# Swapping side chains on a minibinder for a DUF768 protein

The target is a DUF768 domain-containing protein from an unclassified Mesorhizobium.

Target sequence: MSTVDMLTPFDRASALWAEHEANPCAADVEPGDLLDITTELQIEIMREAARAPAKNAADLAAKKKIADHVDRVLAGFEDDSGDPLTAGLRRSISADLMRLGRVVLFEQEPVAA

Starting binder: MSAEERARYQRFLYDLYYRRGISLKEAVEILKREMPRNGMSLVDFRHVVLDFLQEIMARRRNR

The predicted pose of the binder on its target:
């Protein structure tokens, strides 16, 4: 499953929380439960993305979008090691960039236009 | 997963939450534990949960 495909549920969770923020009348759901469910879902997606090698630039853009969102929305939250929640995903992005650049170098050199 | 399968699991959450009075968070955790036994992928689980949340929030707007 590609990281681009993981964006769909990730962005849906963001949209639901944004809708709640725009209209915070809590009738059928406790706001804390909604936040917990959407947040846990997004963190799980982030961790899956960190374990999935990016195949192309679109996958990398998806990882960066996830990382930027988590850093913004969950600023100050840390994993068990005291690192930012996005630390693993950001390391994954760096590894993907090096691997994708290495593949280009080893398979063929780009021809300058 | 088919739309019929998604609807079945959404009704499962509805029954837990509205009829049995189980908290929303707890109902989602129950579905998550049943996910592997029913052949539900993690992607499908996430969409089922999101569909249900969307429906609950839509009910609030329409009251």
């Amino acid at each position: 499953m590609s990281t681009v495909d993981m964006l769909t549920p990730f962005d849906r969770a963001s949209a639901l929380w944004a809708e709640h923020e725009a209209n915070p009348c809590a009738a059928d759901v406790e706001p804390g439960d909604l936040l917990d469910i959407t947040t846990e879902l997004q963190i799980e997606i982030m961790r899956e993305a960190a374990r999935a090698p990016a195949k192309n630039a679109a996958d990398l853009a998806a990882k960066k979008k996830i990382a930027d969102h988590v850093d913004r929305v969950l600023a100050g939250f840390e994993d068990d090691s005291g690192d930012p929640l996005t630390a693993g995903l950001r390391r994954s992005i760096s590894a993907d960039l090096m691997r994708l650049g290495r593949v280009v170098l080893f398979e063929q050199e780009p021809v300058a236009a | 997963m088919s739309a019929e399968e998604r609807a079945r699991y959404q009704r499962f959450l509805y029954d837990l939450y509205y009829r049995r009075g189980i908290s929303l968070k707890e109902a989602v955790e129950i579905l998550k534990r049943e996910m592997p036994r029913n052949g539900m992928s993690l992607v499908d689980f996430r969409h089922v949960v999101l569909d249900f949340l969307q429906e609950i929030m839509a009910r609030r707007r329409n009251r």

All structures and binding changes here were predicted by a computational model, and none was measured.

## Trial 1: L50W

L50, on the binder's third helix, sat against target residues P9, R12, A13, L16 and L41. Once L50W was introduced, the design became a far weaker predicted binder, and the starting design remained the running best. The model found no convincing way to dock the variant. Tryptophan was probably too bulky for this largely nonpolar pocket.

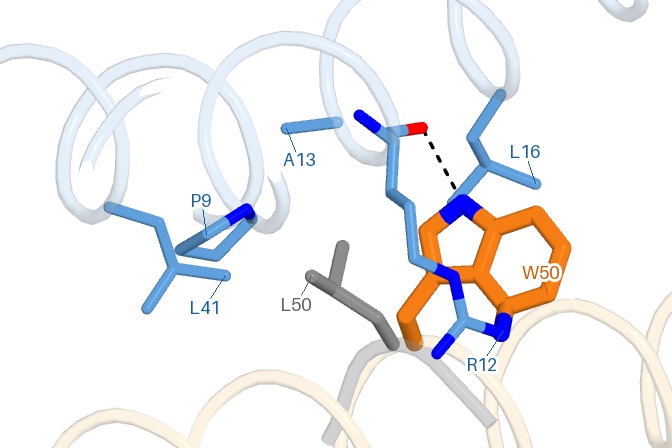
L50W beside target P9, R12, A13, L16 and L41, with the old side chain gray, the new one orange and target residues blue. Only one of the repeated predictions is pictured each time, with dashes for its possible hydrogen bonds; a bond that most other predictions lack is treated as absent in the text.

## Trial 2: L24A/L50V/D51I

Binder L24 touched target V29 and I37, L50 filled its pocket, and D51 formed a salt bridge with target R12. The modelled interface with L24A/L50V/D51I was far worse than that of the running best. A24 only grazed the target, V50 reached just P9 and R12, and I51 lost the bridge. An underfilled pocket and a missing charge pair are both plausible causes.

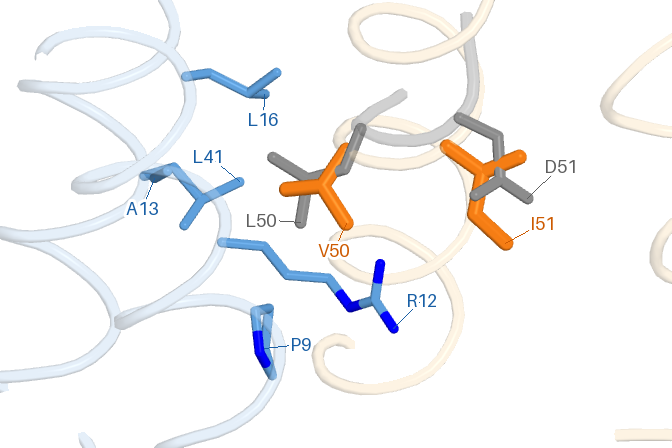
L50V/D51I with target P9, R12, A13, L16 and L41.

## Trial 3: L42S/H47N/R60S

On the third helix, L42 brushed target E48, while H47 touched T8 and P9 and hydrogen-bonded to R12. R60 bonded to target H20 and lay along the C25–A27 loop. When L42S/H47N/R60S was introduced, the predicted complex was tighter, and this became the running best. S42 had no lasting contact, N47 skimmed R12, and S60 rested on A26. Contacts thinned out, so they do not explain the gain.

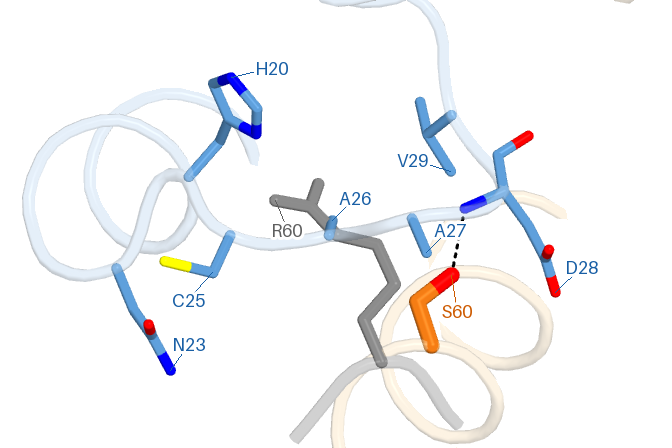
R60S with target H20, N23 and C25 through V29.

## Trial 4: K32R/R46K/M57I

Binder K32 had no stable partner in the running best. R46 lay on target L41 and I45 and paired with E48, while M57 touched L16, E19, H20 and L34.

With K32R/R46K/M57I in place, predicted binding was stronger, and all three swaps were carried forward. R32 bridged to E44, K46 paired with both E44 and E48 and added P9, and I57 kept the nonpolar L16 and L34. Better charge pairing along the acidic target helix may have helped, though no swap was tested alone.

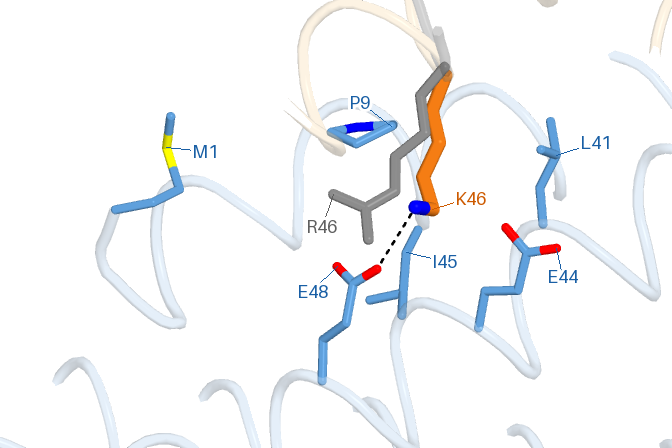
R46K with target M1, P9, L41, E44, I45 and E48.

## Trial 5: I56V

Binder I56 leaned on target loop residues D28 and V29. I56V made the design neither a tighter nor a weaker predicted binder, and it was not kept. Valine only grazed V29, and hydrogen bonds from binder Y18 and S60 to D28 dropped out. This edge of the interface seemed to tolerate a slightly smaller side chain.

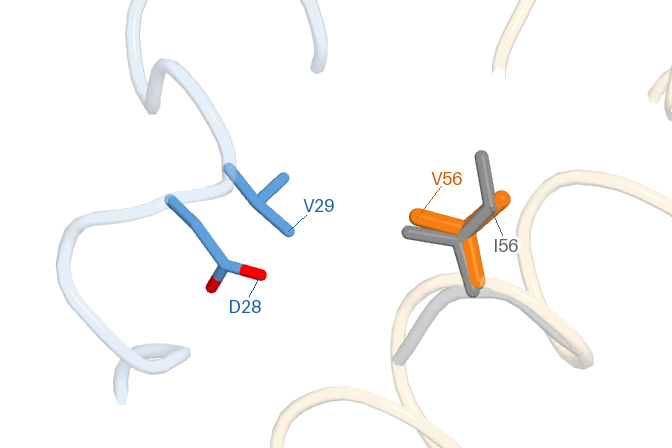
I56V with target D28 and V29.

## Trial 6: R32H/S60G/R61N

Binder R32 paired with target E44, and S60 now hydrogen-bonded to D28. R61 bridged to E19 and bonded to the backbone of N23. The predicted interface for R32H/S60G/R61N was worse than that of the running best. H32 lost contact, G60 barely reached the loop, and N61 kept only a bond to N23. Removing two positive charges facing an acidic surface probably hurt, and glycine may have loosened the helix.

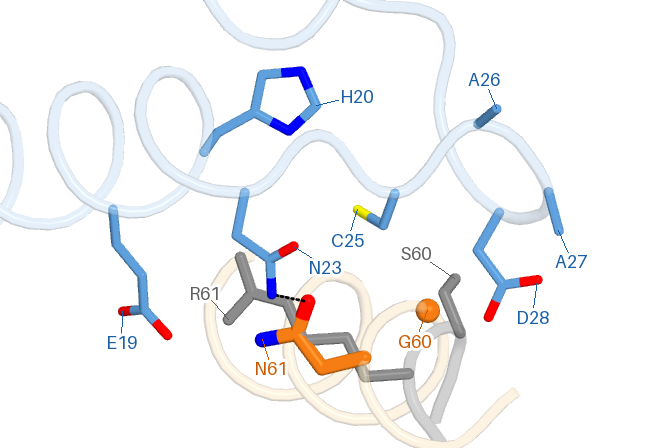
S60G/R61N with target E19, H20, N23 and C25 through D28.

## Trial 7: K25R/R59K/R63I

K25, on the binder's second helix, lay across target D33, D36 and I37 and paired with D36. R59 brushed D28, and the terminal R63 bridged to it. With K25R/R59K/R63I introduced, the modelled complex was weaker. R25 paired with D33, D36 and E40, but K59 and I63 held nothing, and binder L53 and I56 lost some packing. The extra salt bridges apparently did not offset those losses.

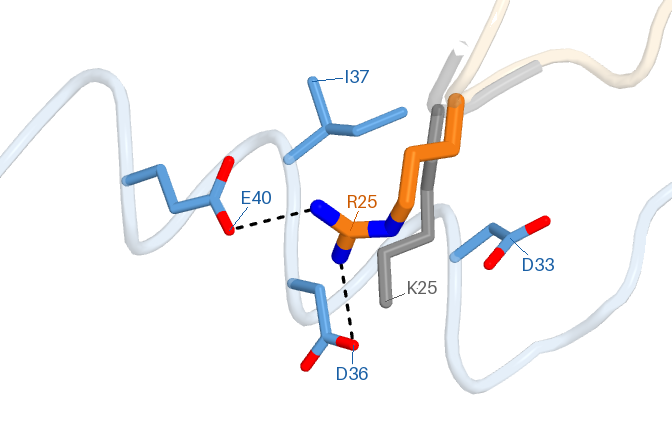
K25R with target D33, D36, I37 and E40.

## Trial 8: V43S/Q54N/R61G

Binder V43 touched target M1 and P9. Q54 hydrogen-bonded to R12 and lay on L16, and R61 held E19 and N23. With V43S/Q54N/R61G in place, binding was expected to be weaker than for the running best. S43 hardly reached M1, N54 kept L16 but lost R12, and G61 let go entirely. Each swap shortened a side chain or removed nonpolar surface, so the cost may have been shared.

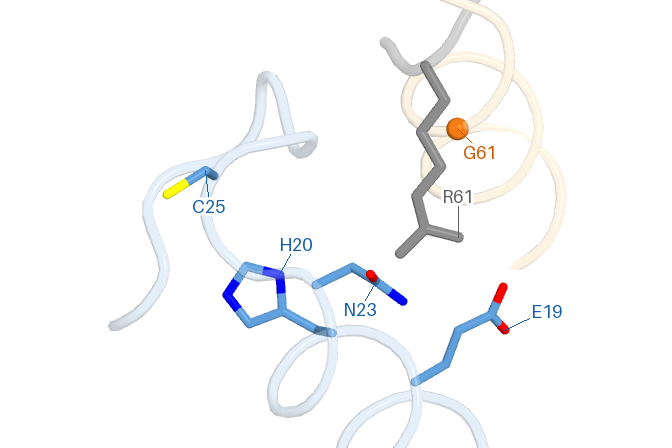
R61G with target E19, H20, N23 and C25.

## Trial 9: L53P/Q54R/R61K

Binder L53 nestled among target L16, L34 and I37, beside Q54's bond to R12, while R61 paired with E19. Once L53P/Q54R/R61K was introduced, the design became a far weaker predicted binder. P53 lost I37, R54 traded R12 for a bridge to E19, and K61 only skimmed N23. Proline is a likely culprit, since it breaks backbone hydrogen bonding in mid-helix, but it was not isolated.

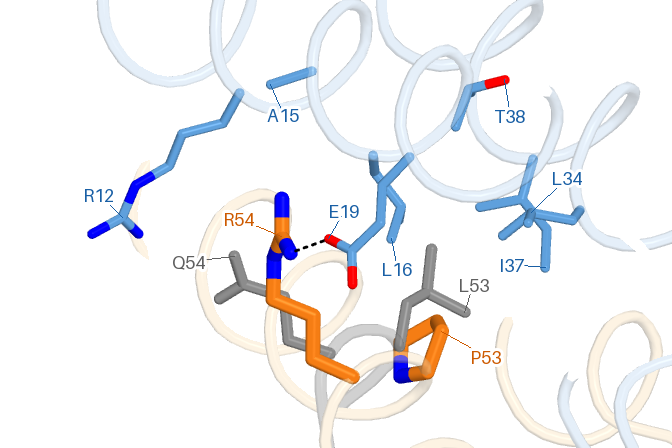
L53P/Q54R with target R12, A15, L16, E19, L34, I37 and T38.

## Trial 10: R32Y/L50R/R61L

Binder R32 and R61 paired with target E44 and E19, and L50 occupied the pocket by P9, A13 and L41. The computed interface for R32Y/L50R/R61L was far worse than that of the running best, with no reliable binding arrangement. The swaps removed two salt-bridging arginines and put a positive charge at a greasy site next to target R12, any of which could have contributed.

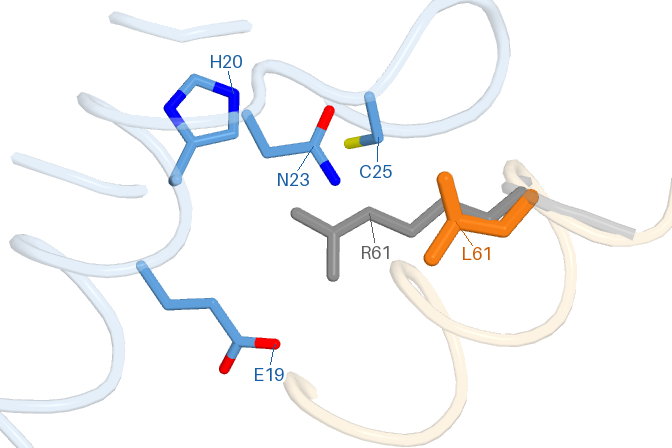
R61L with target E19, H20, N23 and C25, the variant overlaid on the earlier design's pose.

## Trial 11: V49A/L50Y/I56Q

Binder V49 touched target L41, next to L50 in its pocket, and I56 rested on D28 and V29. When V49A/L50Y/I56Q was introduced, the predicted complex was far weaker. A49 lost contact and Q56 barely met V29. Y50 touched all the pocket residues and even hydrogen-bonded to the backbone of P9. Touching a pocket need not mean fitting it, and the ring may have been too large, although the other swaps also shed packing.

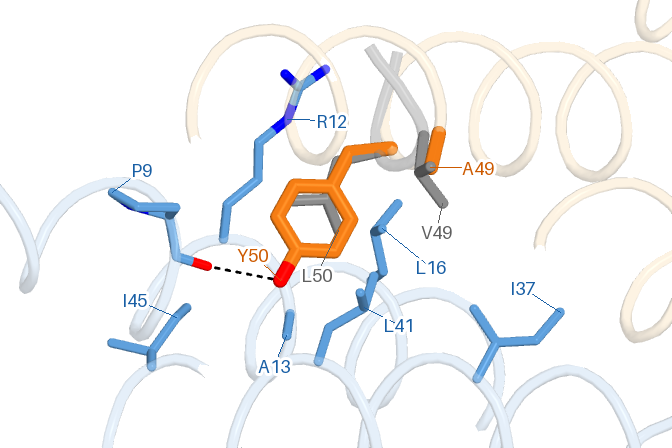
L50Y/V49A with target P9, R12, A13, L16, I37, L41 and I45.

## Trial 12: Y17W/F45I/L53K

Y17, on the binder's first helix, hydrogen-bonded to the backbone of target D28. F45 brushed L41 and E44, and L53 sat among L16, L34 and I37. With Y17W/F45I/L53K in place, predicted binding was far weaker, and the model could not settle on a pose. Burying lysine's charge in a nonpolar patch was probably costly, and tryptophan lacks Y17's hydroxyl.

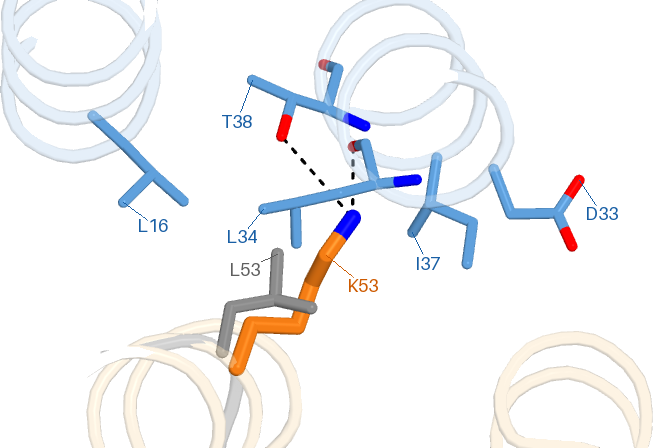
L53K with target L16, D33, L34, I37 and T38.

## Trial 13: R63M

R63, at the binder's tip, formed a salt bridge with target D28. R63M left predicted binding about where it was, so the running best stood. Methionine merely brushed D28. An exposed charge pair on a flexible chain end was probably worth little, which suggests that losing it was not the main problem in trial 7.

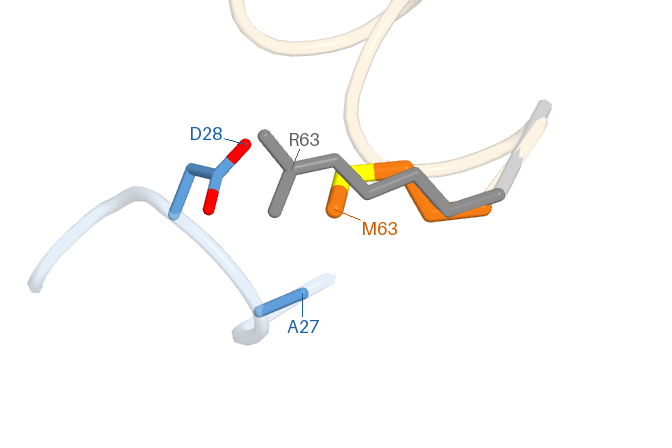
R63M with target A27 and D28.

## Trial 14: Y14L

Y14, on the binder's first helix, made no consistent contact with the target. The modelled interface for Y14L was better than that of the running best, and the swap was kept. L14 made no steady contact either. Elsewhere, binder V43 gained target M6 and L24 lost I37. These shifts do not clearly explain the gain, which may have come from how the binder's own helices packed.

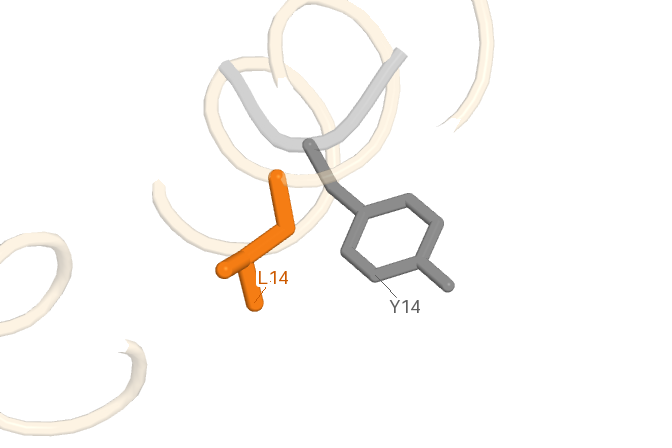
Y14L, with no target residue close enough to be drawn.

## Trial 15: Y17F/R32K/S60R

Binder Y17 and S60 both hydrogen-bonded to target D28, and R32 now paired with E40 as well as E44. When Y17F/R32K/S60R was introduced, the predicted complex was weaker. F17 lost its bond and K32 kept only E44. R60 spread over the loop and bridged to D28, while R63 lost its own bridge there. That exchange probably did not make up for the lost hydrogen bonds and E40 pairing.

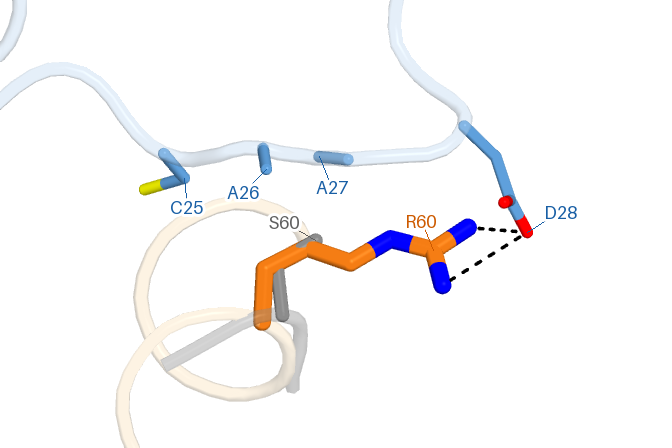
S60R with target C25, A26, A27 and D28.

## Trial 16: L24A

Binder L24 now rested only on target D33. With L24A in place, predicted binding was about the same as for the running best, and the swap was not kept. Alanine skimmed V29 and I37, and binder K25 lost its bridge to D33. L24 seemed dispensable here, which points toward L50V or D51I as the trouble in trial 2, though that was an earlier design.

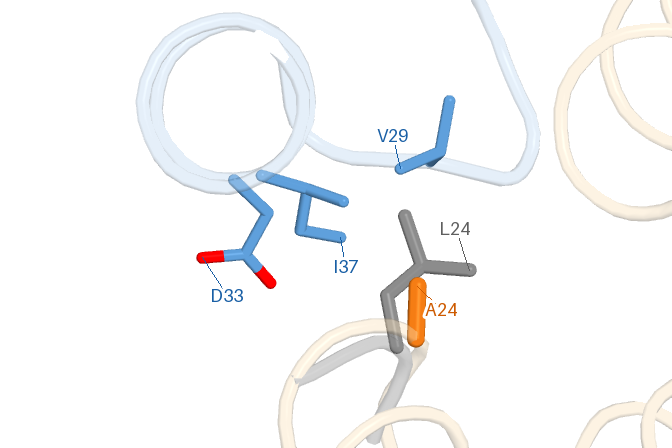
L24A with target V29, D33 and I37.

## What this target wants

The best design overall came from trial 14 and carried Y14L/K32R/L42S/R46K/H47N/M57I/R60S. It was predicted to bind far better than the start, with a confidently modelled interface.

Final binder: MSAEERARYQRFLLDLYYRRGISLKEAVEILRREMPRNGMSSVDFKNVVLDFLQEIIARSRNR

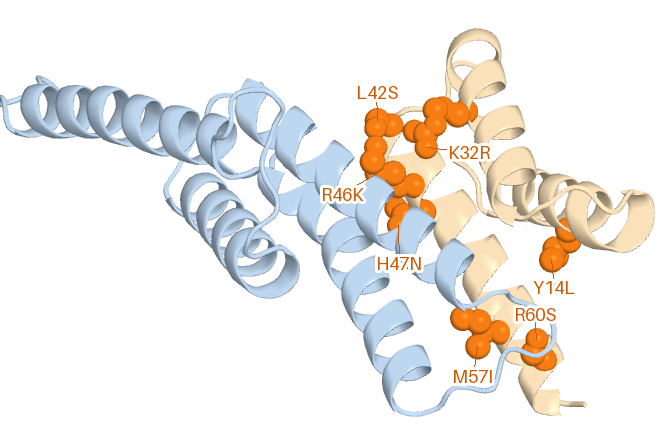
The final complex, with the target pale blue, the binder pale orange and side chains that differ from the start as orange spheres.

The predictions favor a nonpolar core on the binder's third helix. It has leucine at 50 against target P9, A13 and L41, leucine at 53 against L34 and I37, and isoleucine at 57 against L16 and L34, with V43 and V49 alongside. Every variant that replaced L50 or L53 fared far worse, although only L50W was tested alone.

Around that core, they favor positive side chains facing the target's acids: binder K25 at D33 and D36, R32 at E40 and E44, K46 at E44 and E48, and R61 at E19. Target R12 is met by binder N47, D51 and Q54, and the D28 loop by hydrogen bonds from Y17 and S60. Most of this support comes from grouped swaps. Binder positions 24, 56 and 63 each tolerated a modest change, while leucine beat tyrosine at 14 without a steady target contact.

The predictions argue against aromatic rings or an undersized side chain at 50, charge or proline in the core, and removing the arginines at 32 and 61.